# A nanobody against an archaeal UPF0248 protein

The surface this nanobody covers combines a helical stretch, the loop after it and a nearby strand, with both hydrophobic and charged side chains. It belongs to UPF0248 protein A7316_03630, from unclassified Candidatus Altiarchaeales.

Target sequence: MGKIDFEKEVMEKDALNRIMWDPKLNPDDFEICYADRSELKRVNFSDIRVDGDFMVMGDKIIPVHRIRKIIRKGRVVWDKRRV

Starting nanobody: QVQLQESGGGLVQPGGSLRLSCAASGRTDSSDVMSWFRQAPGKEREFVATASSSGGSAFYADSVQGRFTVSRDNAKNTVYLQMNSLKPEDTAVYYCAIRQKDSSGRWRFYWGQGTQVTVSS

This is the structural model for those sequences.
């Protein structure tokens, strides 16, 4: 059983910020899984801009609290339900 | 292209305090994640603290939790590191860092030149 790498990051934006501040991580390796209405969607982290409590994806603006999982190279590294 | 300039380093006695500043200029954005790192002689550069964009919660390395406070002034594109209860093991060059896409769309770290903090009795 794999260990979740983002153990100290409780809030969604703490986890997103770690992708940006940690030199050991490549932002291109990450996908964000989020709730959009009744649907779960995935987006490459490199296609979003985090602005405060929101993810900006082109014309869409999604609150970061909608994030359910953060995935690195196919493995879940942060899960909303675990924190 | 973004440029980062640290300031506020110096010599202080154990138990003392210092406040570091890092001013960003050039290509800046309030959504940028600005972070502090440090490098002691003979050691690898290590994470110290980060301010989340737009004044959200801060995140700290275990070794500085409760002693250091990061804050951010978006109007000045400046991040601060308030260092209290300083210990000799805090002696290091402190660097400000930001990650942005370059002109070819690739992620790149940009670093300041660093400011020396020396904690000595």
């Amino acid at each position: 059983m794999g260990k979740i790498d983002f153990e100290k990051e409780v809030m969604e934006k703490d986890a997103l910020n770690r992708i940006m501040w940690d030199p050991k991580l490549n932002p291109d390796d990450f996908e964000i899984c989020y709730a959009d209405r009744s649907e779960l969607k995935r987006v490459n982290f490199s296609d979003i801009r985090v602005d405060g409590d929101f993810m900006v994806m082109g014309d869409k603006i999604i609150p970061v609290h909608r994030i359910r999982k953060i995935i690195r190279k196919g493995r879940v590294v942060w899960d909303k339900r675990r924190v | 292209q973004v440029q980062l300039q640290e300031s506020g380093g110096g010599l202080v006695q154990p138990g003392g305090s210092l406040r570091l500043s890092c001013a960003a200029s050039g290509r800046t954005d309030s959504s940028d994640v600005m972070s502090w790192f440090r490098q002691a002689p003979g050691k690898e550069r290590e994470f110290v603290a980060t301010a989340s964009s737009s004044g959200g919660s801060a995140f700290y390395a275990d070794s500085v939790q409760g002693r250091f406070t990061v804050s951010r002034d978006n109007a000045k594109n400046t991040v601060y590191l308030q260092m209290n209860s300083l210990k000799p093991e805090d002696t290091a060059v402190y660097y400000c860092a930001i990650r942005q896409k370059d002109s070819s769309g690739r992620w790149r770290f940009y670093w300041g030149q660093g400011t020396q903090v020396t904690v000595s009795s």

Every structure and binding effect here is predicted by computer, not measured. Numbering is sequential along each chain, without an antibody scheme. Each mutant is compared with the template, the best design so far, and carries a pair of binder substitutions whose individual effects usually cannot be separated.

## CDR3 and the loops beside it

Is the mutant with G to T at position 56 and R to H at position 99 expected to keep, gain or lose binding?

Prediction: It loses a great deal. Binder R99 hydrogen-bonds to the backbone of target I19, D22 and L25, whereas the shorter histidine bonds only to target M20. Position 56 makes no steady contact either way, so the missing bonds are the likelier cause.

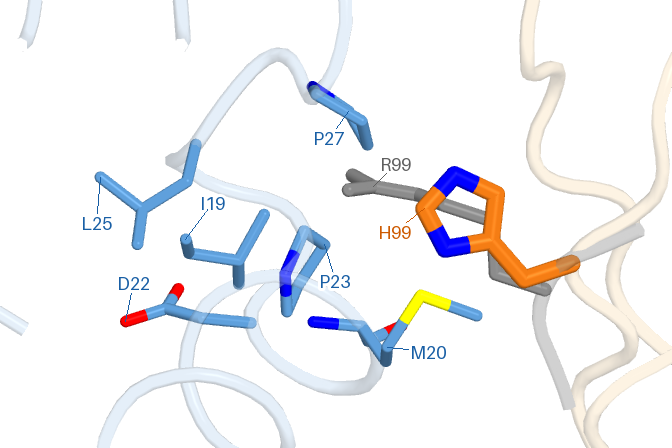
R to H at position 99 near target I19, M20, D22 and L25, with the old side chain gray, the new one orange and target residues blue. Here and below, any dashes link polar atoms that lie close in one sampled model; a bond that most other predictions lack is treated as absent in the text.

Would I regret ordering S to N at position 30 with F to Y at position 109?

Prediction: Not really; binding is about the same. The tyrosine still lies against target W21 and P23, trading contact with D22 for a hydrogen bond to W21's backbone. Position 30 stays off the target.

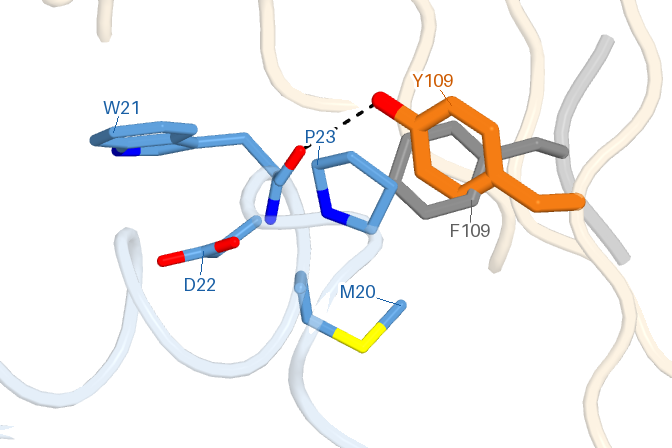
F to Y at position 109, beside target W21, D22 and P23.

Is F to W at position 59 with F to I at position 109 worth pursuing?

Prediction: Not for binding, which hardly changes. Binder W59 leaves target W21 for K13, D14 and N17, hydrogen-bonding to D14, while the isoleucine keeps only target P23. Gains and losses may cancel.

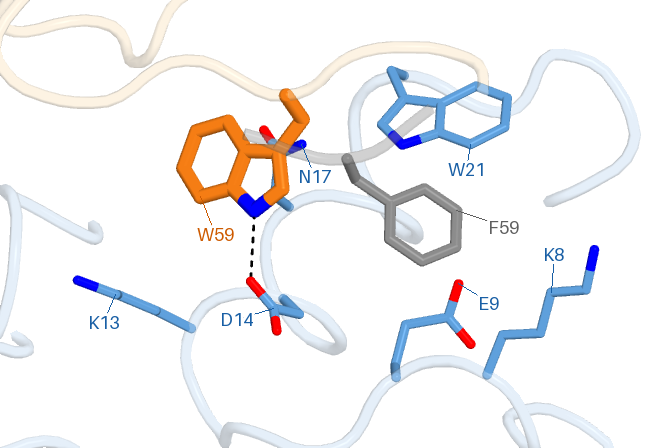
F to W at position 59, with target K13, D14, N17 and W21.

With V to Q at position 33 and F to D at position 109, does the binder become less sticky?

Prediction: Yes, much less, and no reliable complex emerges. The original side chains cover target M20, W21 and P23, a greasy patch that probably suits polar replacements poorly.

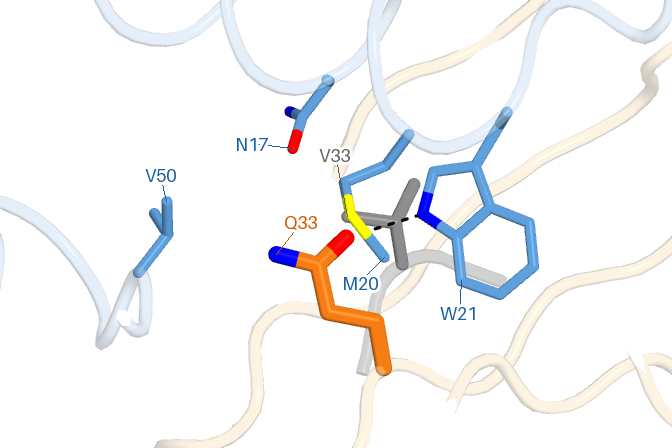
V to Q at position 33, near target M20 and W21.

How would S to W at position 30 with R to N at position 99 change the interaction?

Prediction: It would weaken it greatly, leaving the binder's placement uncertain. Asparagine is probably too short to reproduce arginine's bonds to the target backbone, though the bulky tryptophan could also contribute.

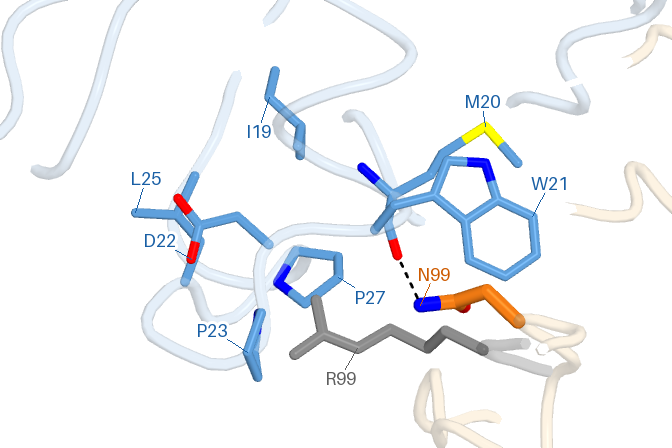
R to N at position 99, with target I19, D22 and L25.

## CDR1 and CDR2

Should S to W at position 31 with G to S at position 56 keep, gain or lose binding?

Prediction: It gains, and this mutant becomes the template. Binder W31 rests on target R49 as serine did, but offers a broad ring to the arginine. Binder S56 grazes target D51, and binder S52 gains a hydrogen bond to that aspartate.

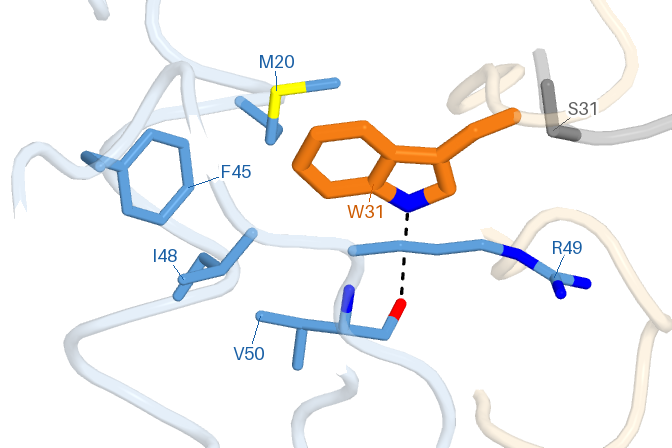
S to W at position 31 beside target R49, with the old binder laid onto the new pose.

Is W to D at position 31 with F to W at position 109 an order I'd regret?

Prediction: Probably; binding gets much worse. The aspartate forms a salt bridge with target R49, and position 109 still touches target W21 and P23, but binder S52 loses its bond to target D51. These contacts do not explain so large a drop.

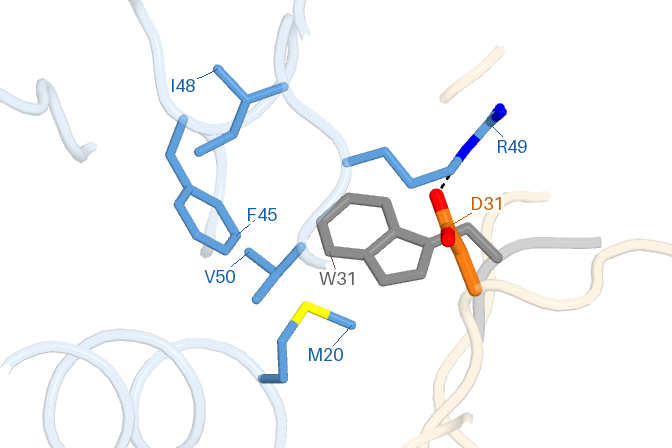
W to D at position 31, next to target R49.

Does S to G at position 54 with S to I at position 57 merit pursuing?

Prediction: No, it binds worse. Binder S54 and S52 both lose hydrogen bonds to target D51. The glycine bonds to target G52 backbone to backbone, the isoleucine leans on target K13, and binder D62 pairs with target K8, apparently without making up the loss.

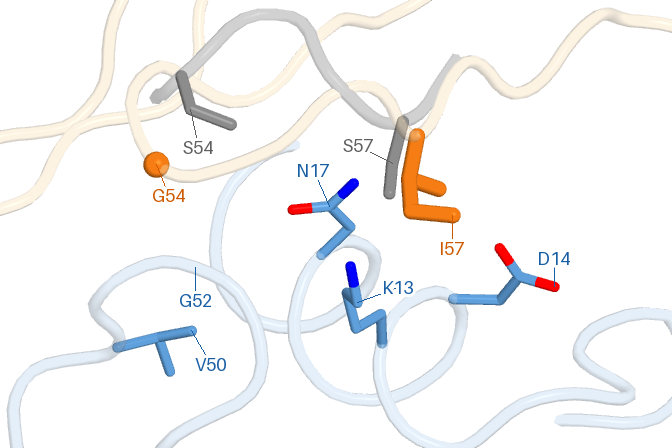
S to G at position 54 and S to I at position 57 near target K13 and G52, with the old binder laid onto the new pose.

Do T to R at position 50 and S to R at position 57 make the binder less sticky?

Prediction: Yes, far less. Position 50 still touches target W21, but binder R57 brings a positive charge close to target K13, probably repelling it. Binder S52 and S54 also let go of target D51.

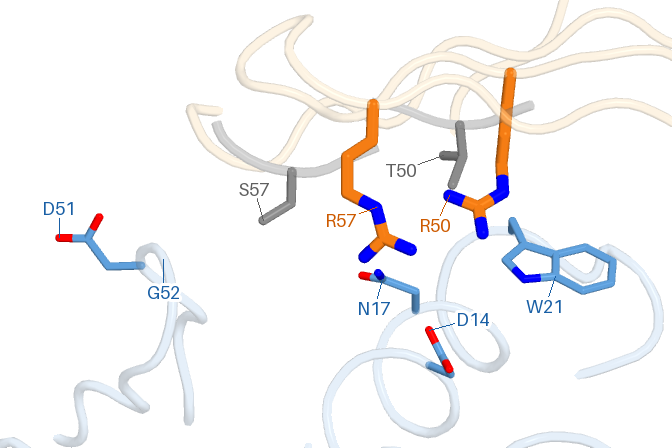
T to R at position 50 and S to R at position 57, with target D14, N17, W21 and D51.

What would D to S at position 29 with W to S at position 31 do to the interaction?

Prediction: It would likely change little, and the template keeps W31. Position 29 has no lasting contact, serine 31 only brushes target R49, and binder S52 loses its bond to target D51. Neither the tryptophan nor that bond seems essential here.

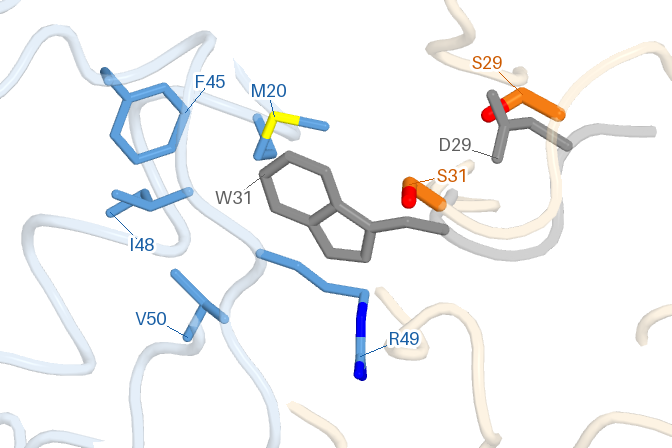
W to S at position 31 and D to S at position 29, near target R49.

## Polar contacts around the central patch

Is binding kept, gained or lost with T to N at position 50 and K to R at position 101?

Prediction: It is gained, and both substitutions enter the template. Binder N50 exchanges packing on target W21 for a hydrogen bond to target N17. Where lysine hardly reached target S46, the arginine hydrogen-bonds to it and forms a salt bridge with target D28, plausibly helped by its broader charged tip.

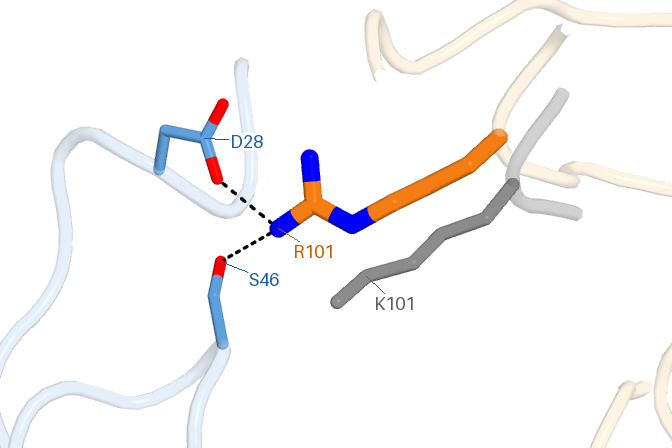
K to R at position 101, with target D28 and S46.

Would I be sorry to have ordered T to V at position 28 with S to R at position 53?

Prediction: No, binding improves, and this mutant is carried forward. Binder R53 keeps the backbone hydrogen bond to target D51 and replaces serine's side-chain bond with packing, without a salt bridge. Binder S57 gains a bond to target K13, while binder W111 leaves target P23. Position 28 makes no steady contact.

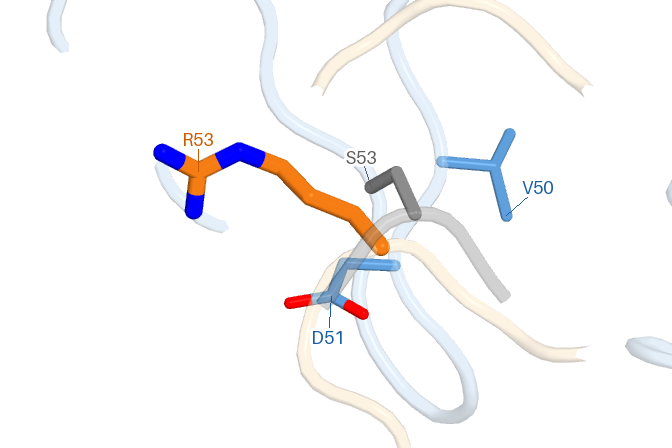
S to R at position 53, beside target V50 and D51.

Is R to N at position 53 with W to Q at position 107 worth taking further?

Prediction: No, it binds far worse. Binder W107 lies across target M20 and P27 and hydrogen-bonds to D28 and S46; glutamine retains only P27. Binder positions 52 to 54 also lose much of their hold on target D51, so both sites may share the cost.

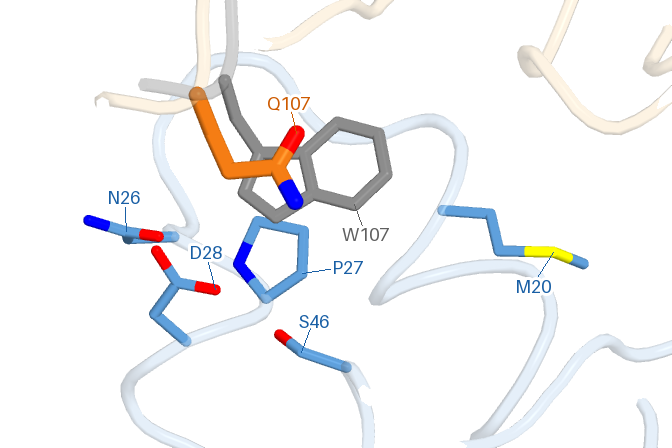
W to Q at position 107, with target M20, P27, D28 and S46.

Does stickiness fall with S to R at position 57 and F to V at position 59?

Prediction: Yes, sharply. The arginine gives up serine's bond to target K13. In this template binder F59 covers target K13, D14 and N17, whereas the smaller valine touches W21 instead. The binder shifts, pulling its W31 off target R49 and its N50 off target N17.

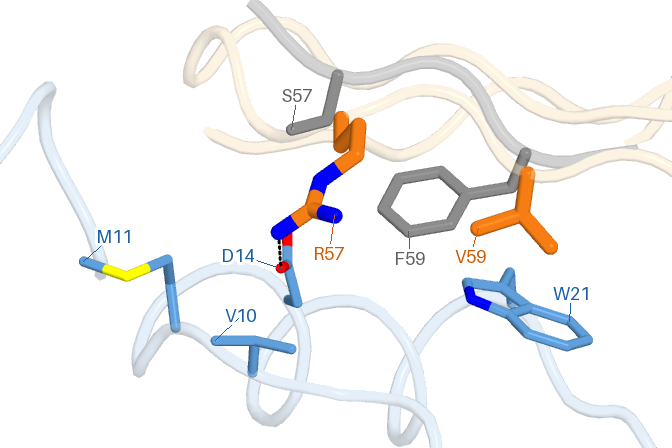
F to V at position 59 and S to R at position 57 near target D14 and W21, with the old binder laid onto the new pose.

How would the interaction respond to N to F at position 50 with R to K at position 101?

Prediction: It would weaken greatly. Phenylalanine lies against target N17 and W21 but cannot supply asparagine's hydrogen bond, and lysine loses the salt bridge to target D28. Added hydrophobic contact apparently does not replace these polar pairings.

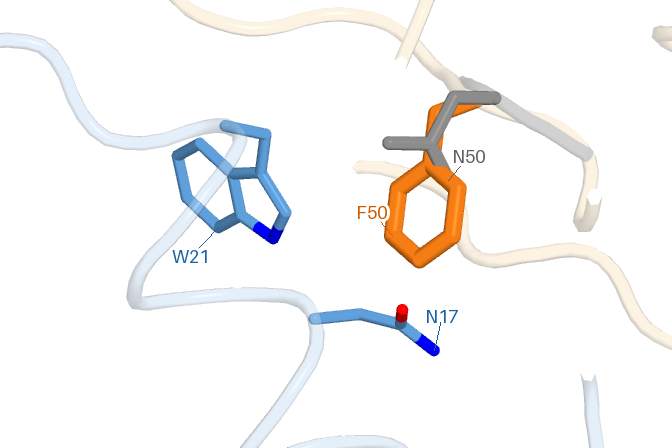
N to F at position 50, with target N17 and W21.

Would S to R at position 52 with S to Q at position 56 keep, gain or lose binding?

Prediction: It loses heavily. Binder S52 fits against target D51 and hydrogen-bonds to it; arginine, despite its complementary charge, turns to target N17. The glutamine just reaches target K13, and binder W31 and R53 also leave target D51, suggesting that the longer side chains disturb the fit.

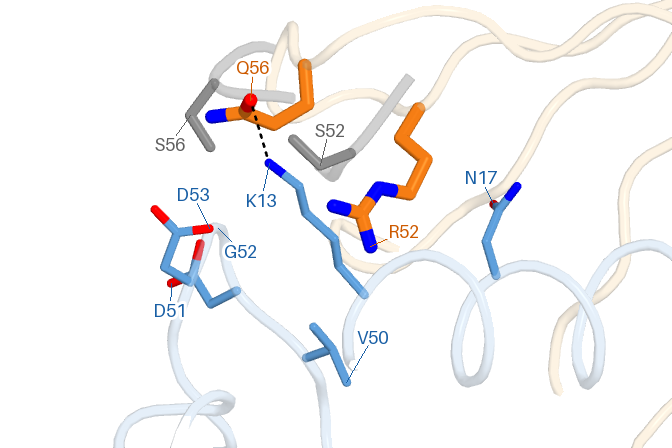
S to R at position 52 and S to Q at position 56, with target K13, N17 and D51.

Might I regret ordering S to G at position 52 with R to W at position 101?

Prediction: Probably; binding is much worse, with no dependable docked arrangement. Glycine lacks the hydroxyl that binds target D51, and tryptophan lacks the charge that pairs with target D28.

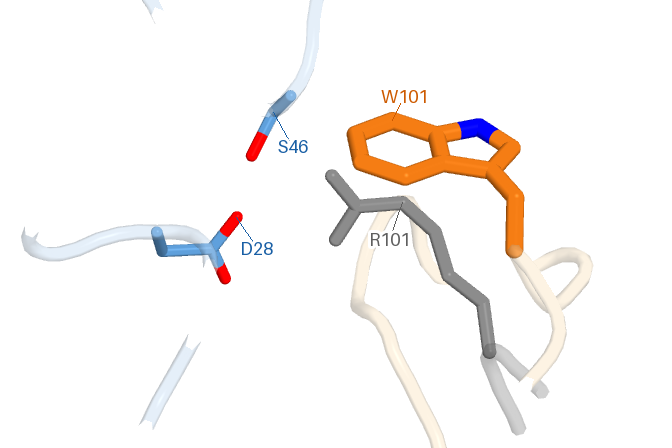
R to W at position 101, near target D28 and S46.

Is S to W at position 57 with W to L at position 107 worth pursuing?

Prediction: No, it binds far worse, and the model cannot place it confidently. Leucine is hydrophobic but cannot hydrogen-bond to target D28 or S46, and tryptophan may be too bulky where serine met target K13.

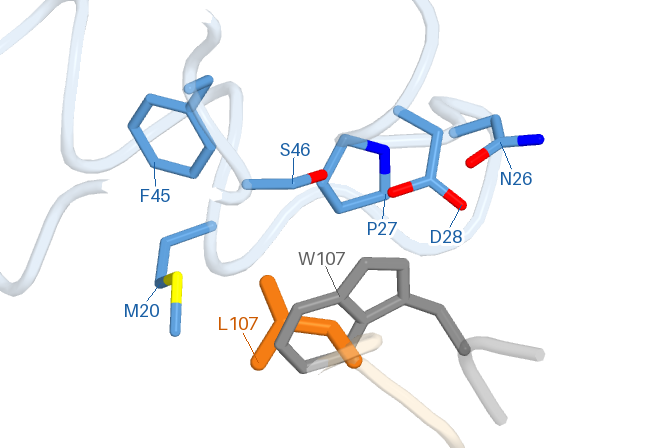
W to L at position 107, with target M20, P27, D28 and S46.

## The interface as a whole

The best design is the template carrying V28, W31, N50, R53, S56 and R101. It is predicted to bind far better than the starting nanobody, with a confidently modelled interface.

Final sequence: QVQLQESGGGLVQPGGSLRLSCAASGRVDSWDVMSWFRQAPGKEREFVANASRSGSSAFYADSVQGRFTVSRDNAKNTVYLQMNSLKPEDTAVYYCAIRQRDSSGRWRFYWGQGTQVTVSS

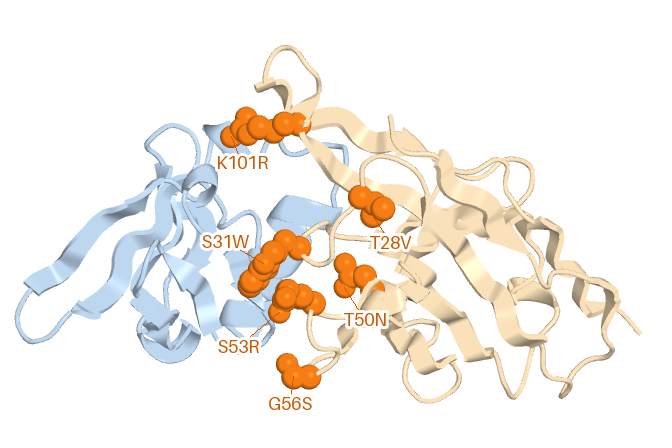
The final complex, with the target pale blue, the binder pale orange and side chains that differ from the start as orange spheres.

The predictions favor a hydrophobic centre, with binder V33, F37, F47 and F109 covering target M20, W21 and P23; tyrosine or isoleucine at 109 is tolerated in the pairs tried. Alongside, they favor arginine at 99 to bond to the target backbone, and tryptophan at 107 to combine packing with hydrogen bonds.

Around that centre, they favor binder R101 for target D28, binder N50 for target N17, and an aromatic ring at 59 against the target helix. Binder S52, R53 and S54 gather around target D51, and the small binder S57 meets target K13.

They argue against shortening binder residue 99 or 107, enlarging 52 or 57, and putting polar side chains at both 33 and 109, although each warning rests on paired substitutions.